The target is a Myb/SANT-like domain-containing protein from Tuberaceae, possibly a single domain of it.

Target sequence: MAKTKWTEAMVETMLRILYEQVLQGERAENGFKKKAWTAAKEGLRVIHNIDLEASQLKAKWSNLKKDYDTYTAIKNNSGFGWDNIQGVPTAPDSVWDAYLKAHPEAEKFCL

Starting minibinder sequence: MSSFSIISLLGAFIEIAARDGLSPEERREYAEEARALLEILEEKDAPEDFVEIVRELIEIFESSS

This is the structural model for those sequences.
């Protein structure tokens, strides 16, 4: 399966639909029910004219969760300062070099 | 902060809100993070729909069951 290029607008659509499902009580113990994924798929088809499989939506969602986990790990690390206005970590290059050696996934947050 | 980072944080908060059984400590921690996200969204003039979602997530995390 080729990796789908997600636009910001497509991600926004998926998140809004999943959020609406949570508000309607369509919660599951470990995430979203099948109905929520079906709704998100239909919304992407109708609004953006793109026909994705539920597995592709779940994969994108998993990547979003990974980014959140990475962000949270940096925020909890005492070696970093934070720009609360920009919502980004700050550190000298030496701190980043050491951290990225152990945590290469954090590179997207290194400015 | 990039739009990608904001969308990723919002997605994670929505997923967390879909979970049952969060401890009071987890709820408090997520509410604190959601409030930080709200400040970022307001500073960046994010779409009102996203701002409203984060406000509702804060209520979910802070409400007693």
């Amino acid at each position: 399966m080729a990796k789908t290029k997600w636009t910001e607008a497509m991600v926004e659509t998926m998140l809004r639909i999943l959020y609406e499902q949570v508000l309607q009580g369509e919660r599951a113990e470990n995430g979203f029910k099948k109905k929520a994924w079906t709704a998100a798929k239909e919304g992407l088809r109708v609004i953006h004219n793109i026909d994705l499989e539920a597995s592709q939506l779940k994969a994108k969602w998993s990547n979003l969760k990974k980014d959140y986990d990475t962000y949270t790990a940096i925020k909890n690390n005492s070696g970093f300062g934070w720009d609360n206005i920009q919502g980004v970590p700050t550190a000298p290059d030496s701190v980043w070099d050491a951290y990225l050696k152990a945590h290469p996934e954090a590179e997207k947050f290194c400015l | 902060m990039s739009s990608f980072s904001i969308i990723s944080l919002l997605g994670a908060f929505i997923e967390i809100a879909a979970r049952d059984g969060l401890s009071p400590e987890e709820r408090r921690e997520y509410a604190e993070e959601a409030r930080a996200l709200l400040e970022i969204l307001e500073e960046k003039d994010a779409p009102e729909d996203f701002v409203e979602i984060v406000r509702e997530l804060i209520e979910i995390f802070e409400s007693s069951s």

All structures and effects on binding described here were computed, not measured.

The first variant put serine in place of Ala12, glutamate in place of Asp20 and glycine in place of Ile53. The binder's Ala12 and Ile53 had rested against target Tyr68 and Tyr19, respectively, while Asp20 grazed target Arg27. Predicted affinity decreased, and the starting design remained the running best. The variant could not be placed reliably on the target. Glycine may have removed packing and loosened helix 3, but the three effects could not be separated.

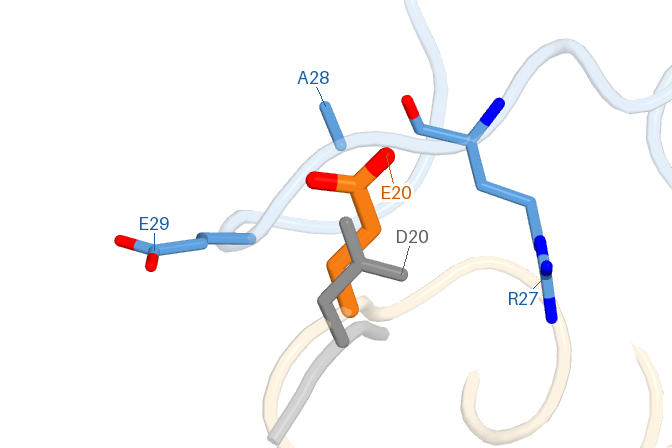
Glutamate in place of Asp20 near target Arg27, Ala28 and Glu29, with the old side chain gray, the new one orange and target residues blue. Dashes in these pictures mark polar contacts in a single prediction; the text goes by what most predictions agree on, which may be fewer bonds.

Next came aspartate in place of Ser3, a helix 1 residue that hydrogen-bonded to target Glu8. The mutation was predicted to be harmless but was not kept. It traded that bond for two neighboring negative charges, suggesting that this contact mattered little.

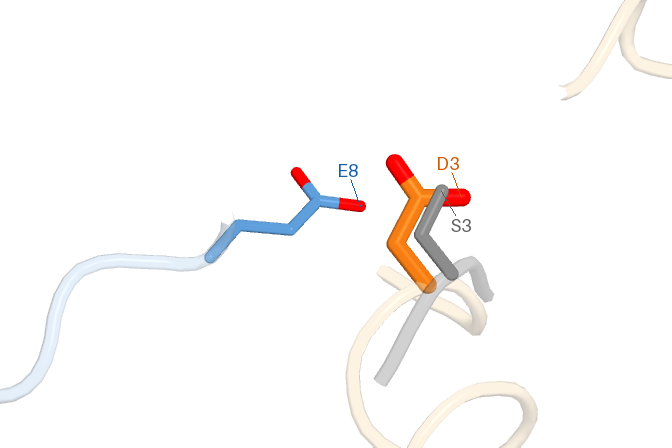
Aspartate in place of Ser3, beside target Glu8.

In helix 3, methionine in place of Phe50 removed a ring that lay against target Glu12. Predicted affinity was about the same, and phenylalanine stayed. Methionine only brushed Glu12, so close aromatic packing there seemed dispensable.

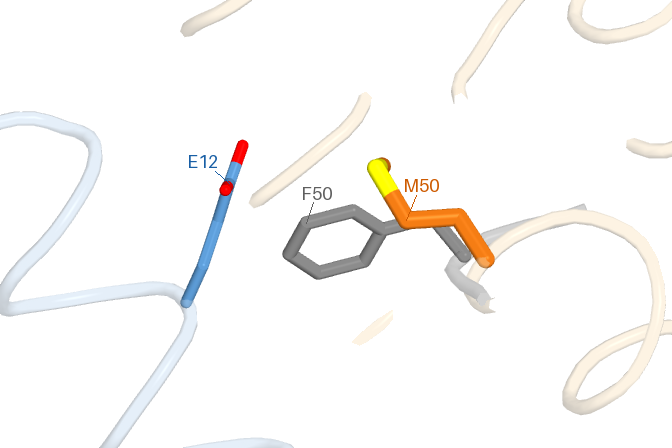
Methionine in place of Phe50, beside target Glu12.

Tyrosine in place of Ile14 changed a helix 1 residue nestled among target Leu15, Leu18, Tyr19, Phe32 and Trp61. This variant was predicted to bind more weakly and was dropped. No dependable bound arrangement emerged. A hydrophobic pocket that suited isoleucine probably could not accommodate a larger ring with a polar hydroxyl.

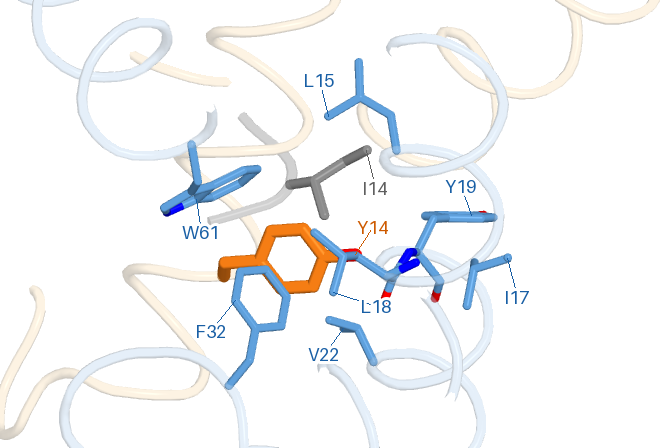
Tyrosine in place of Ile14, overlaid on the earlier design's pose among target Leu15, Leu18, Tyr19, Phe32 and Trp61.

One variant combined valine in place of Phe4, aspartate in place of Glu33 and leucine in place of Ile60, one in each helix. Phe4 had leaned on target Lys108, Glu33 had formed a salt bridge with target Lys75, and Ile60 had skimmed target Arg27. Predicted affinity hardly moved, and none was retained. Val4 had no stable contact, while Leu60 still skimmed Arg27. Asp33 kept the salt bridge and added a hydrogen bond to target Tyr68, so a shorter acid apparently could serve there.

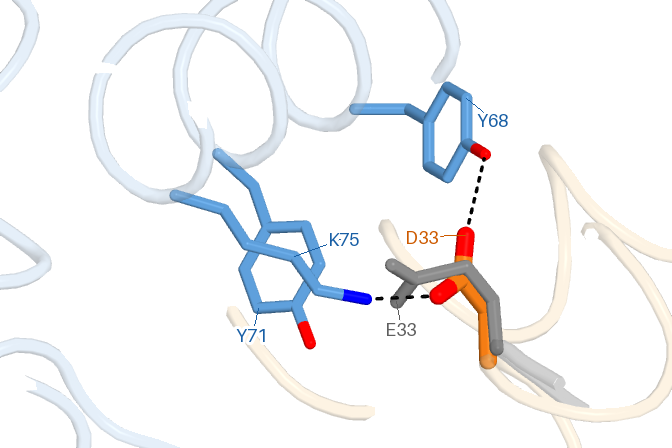
Aspartate in place of Glu33, with target Tyr68, Tyr71 and Lys75.

At the end of helix 1, glycine in place of Ala18 deleted a methyl group that met target Phe32. The mutation was predicted to be harmless, and alanine stayed. Gly18 made a backbone hydrogen bond with target Ala28, and binder Glu15 bonded to the backbone of target Gly31, perhaps offsetting the lost packing.

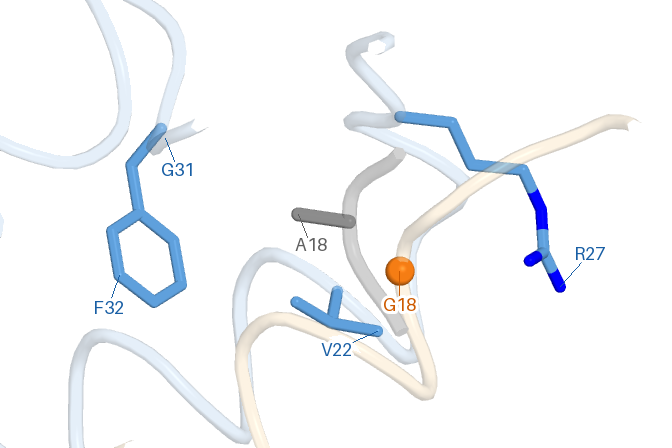
Glycine in place of Ala18, with target Val22, Arg27, Gly31 and Phe32.

Lysine in place of Phe4 put a positive charge where the ring had touched target Lys108. Predicted affinity was essentially unchanged, leaving the running best as it was. Lys4 made only glancing contact with target Glu8. As with valine, the design at this stage seemed able to do without the ring.

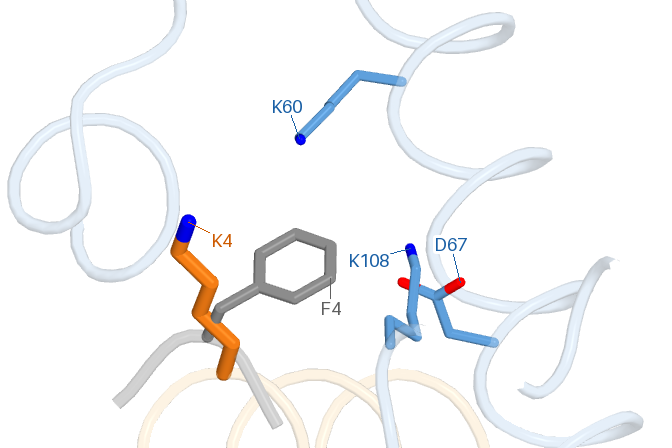
Lysine in place of Phe4, with target Lys60, Asp67 and Lys108.

In the loop after helix 1, proline in place of Arg19 removed a positive charge close to target Lys65. This was predicted to weaken binding and was discarded. The modelled complex was too uncertain to assign contacts. Proline restricts the backbone and lacks an amide hydrogen, so distortion of the loop may have outweighed any relief from repulsion.

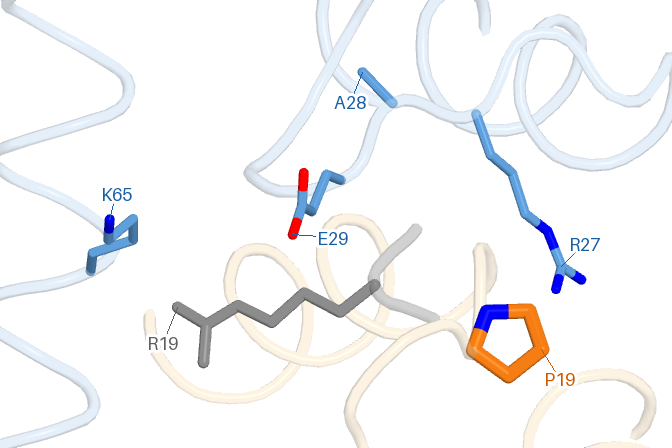
Proline in place of Arg19, overlaid on the earlier design's pose near target Arg27, Ala28, Glu29 and Lys65.

Alanine in place of Gly11 added a methyl group in helix 1, where glycine had scarcely reached target Leu15 and Trp61. Predicted affinity increased, making this the running best. Ala11 settled against target Trp61 and Leu64. Elsewhere, binder Glu15 gained a salt bridge with target Lys65 and binder Asp20 a backbone hydrogen bond with target Ala28, although hydrogen bonds to target Glu8 and Tyr19 disappeared. The methyl probably filled a small hydrophobic gap while steadying the helix.

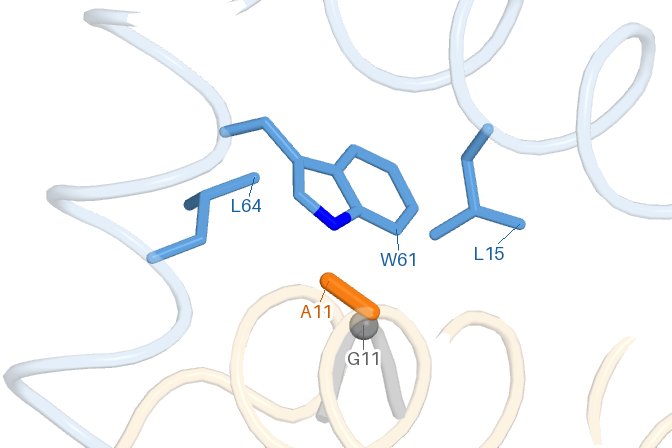
Alanine in place of Gly11, with target Leu15, Trp61 and Leu64.

Helix 1 then received glutamine in place of Ser5, threonine in place of Ala12 and aspartate in place of Glu15. Ser5 had lacked a consistent partner, Ala12 had touched target Tyr68, and Glu15 had lain against target Phe32, Trp61 and its salt-bridge partner Lys65. The variant was predicted to bind more tightly, and all three mutations were carried forward. Gln5 brushed target Lys108 and Phe109, and Thr12 stayed on Tyr68. Asp15 left Phe32 but kept the other contacts and added a hydrogen bond to Trp61. The shorter acid may have fitted better, though no mutation could be credited alone.

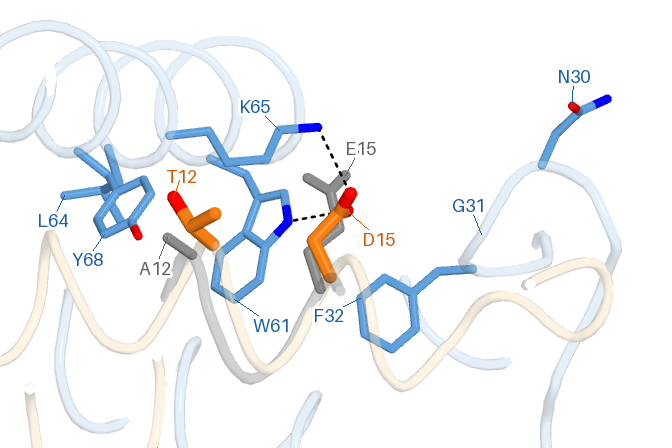
Aspartate in place of Glu15 and threonine in place of Ala12, with target Phe32, Trp61, Lys65 and Tyr68.

Glutamate in place of Asp20 was then tried alone. This loop aspartate had rested on target Ala28 and made hydrogen bonds with the backbone of target Ala28 and Glu29. Predicted affinity was higher, and the mutation joined the running best. Glu20 exchanged those contacts for packing against target Arg27, plausibly through its longer reach. Farther away, binder Phe4 gained contacts with target Val11 and Glu12. The earlier loss with this mutation therefore probably reflected its companions or the different background.

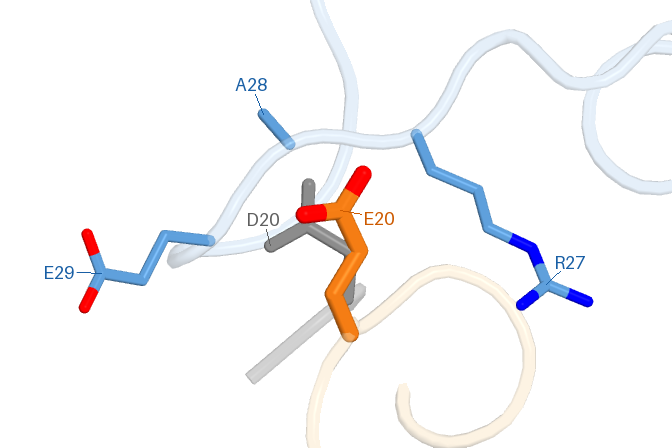
Glutamate in place of Asp20, with target Arg27, Ala28 and Glu29.

Another variant carried tryptophan in place of Phe4, valine in place of Ile40 and isoleucine in place of Phe50. By now Phe4 contacted target Glu8, Val11 and Glu12, Ile40 in helix 2 met target Gly87, and Phe50 lay against target Glu12, Leu15 and Arg16. The combination was predicted to be harmful and was set aside. Trp4 only grazed target Glu8 and Lys60, Val40 had no lasting contact, and Ile50 hardly reached Arg16. Packing thinned at all three sites, so any could have contributed.

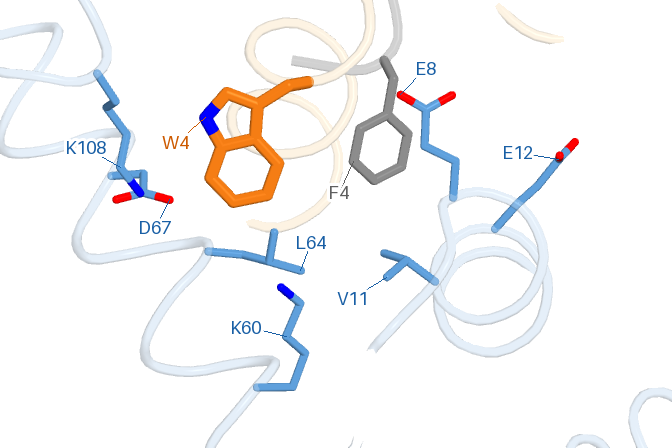
Tryptophan in place of Phe4, with target Glu8, Val11, Glu12 and Lys60.

Tryptophan in place of Phe13 enlarged a helix 1 ring that sat against target Tyr68. Predicted affinity was far lower, so phenylalanine stayed. Trp13 made only marginal contact with Tyr68, and binder Met1 lost target Tyr71 and Phe109. The bulkier ring may have changed how the whole helix was seated.

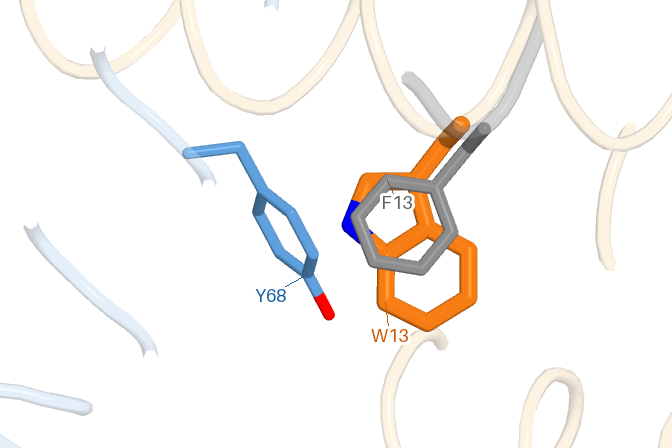
Tryptophan in place of Phe13, beside target Tyr68.

Valine in place of Ala11 added bulk where the binder met target Trp61 and Leu64. The variant was predicted to bind more weakly and was not adopted. Valine touched both residues too, so these contacts did not explain the result. Its branched side chain may have crowded the site or suited the helix less well.

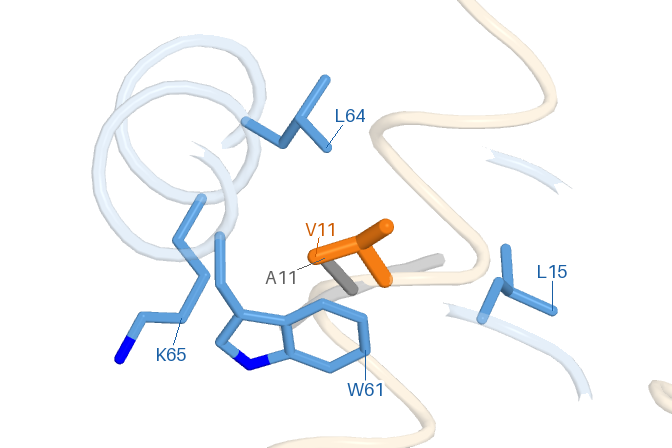
Valine in place of Ala11, with target Leu15, Trp61, Leu64 and Lys65.

Arginine in place of Phe4 replaced the ring lying on target Glu8, Val11 and Glu12. Predicted affinity decreased, and the running best stood. Arg4 merely skirted target Glu8 and Asp67, and binder Phe13 lost its packing with target Tyr68. Valine and lysine had been tolerated before the ring shifted to this patch, suggesting that its importance had grown as the design changed.

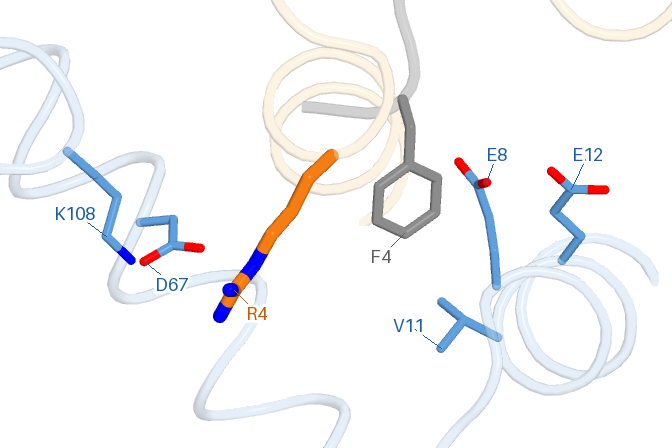
Arginine in place of Phe4, with target Glu8, Val11, Glu12 and Asp67.

In helix 2, threonine in place of Glu33 removed the acid paired with target Lys75. This was predicted to weaken binding greatly, and glutamate was retained. Thr33 made no salt bridge and only brushed target Tyr68, while binder Met1 lost target Tyr71 and Phe109. Since the aspartate variant had preserved both the bridge and predicted affinity, negative charge was probably what mattered.

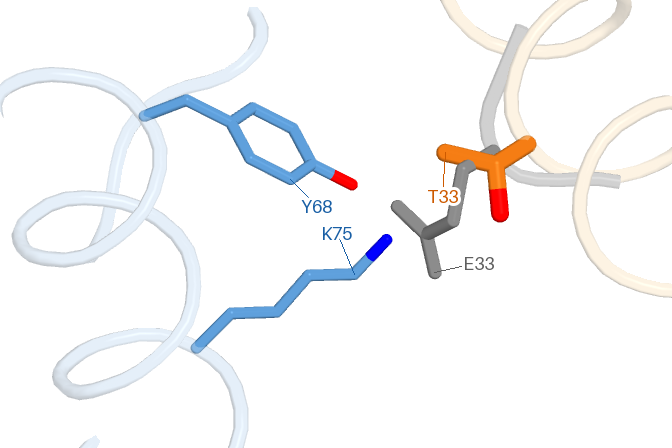
Threonine in place of Glu33, with target Tyr68 and Lys75.

Alanine in place of Leu9 trimmed a helix 1 side chain that touched target Asp67, Tyr68 and Tyr71. The mutation was predicted to be helpful and was kept. Ala9 retained only Tyr68, but binder Phe4, Gln5 and Ser8 gained packing against target Asp67, Tyr71 and Tyr68, respectively, with Phe4 leaving target Glu8 and Val11. A smaller residue may have let its neighbors settle onto the surface that leucine had occupied.

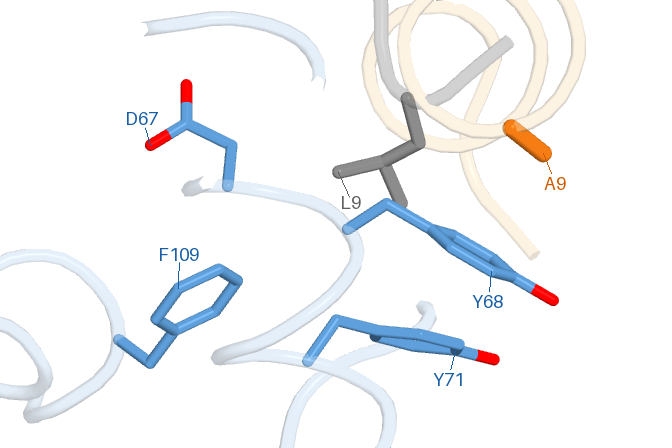
Alanine in place of Leu9, with target Asp67, Tyr68, Tyr71 and Phe109.

That variant was the best overall, with a confidently modelled interface and a predicted affinity far higher than the starting design's. It carried glutamine in place of Ser5, alanine in place of Leu9, alanine in place of Gly11, threonine in place of Ala12, aspartate in place of Glu15 and glutamate in place of Asp20.

Final sequence: MSSFQIISALATFIDIAAREGLSPEERREYAEEARALLEILEEKDAPEDFVEIVRELIEIFESSS

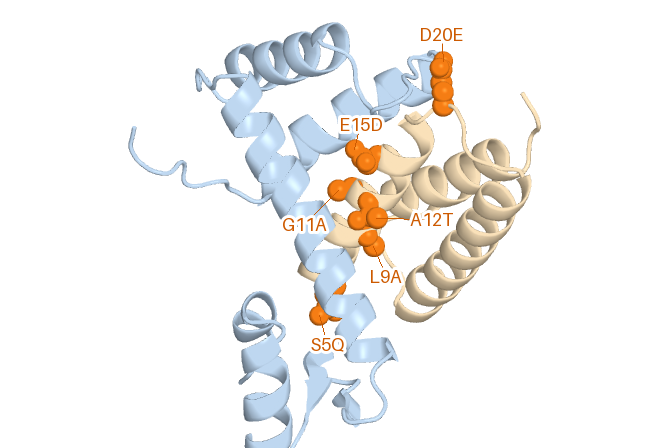
The final complex, with the target pale blue, the binder pale orange and side chains that differ from the start as orange spheres.

The predictions favored a binder whose first helix carried most of the interface with closely sized side chains. They preferred isoleucine at position 14 among target Leu15, Tyr19, Phe32 and Trp61, and alanine at 11 against target Trp61 and Leu64. Around target Tyr68, they favored alanine at 9 and phenylalanine at 13. Binder Asp15, paired with target Trp61 and Lys65, was favored as part of a set with Gln5 and Thr12. Phenylalanine was the safest choice at 4, although its partners shifted.

Beyond that helix, the predictions favored glutamate at 20 beside target Arg27 and Ala28. They also favored an acid at 33, though its bridge to target Lys75 was not among the final contacts. Helix 3 supplied Ile53, Glu56 and Leu57 against target Tyr19, Phe50 against target Glu12, and a salt bridge from Asp49 to target Arg16, mostly without individual tests. The predictions argued against larger rings or added bulk at binder positions 11, 13 and 14, proline at 19, arginine at 4 and loss of the charge at 33. Less certainly, because other mutations accompanied them, they also disfavored glycine at 53, tryptophan at 4, valine at 40 and isoleucine at 50.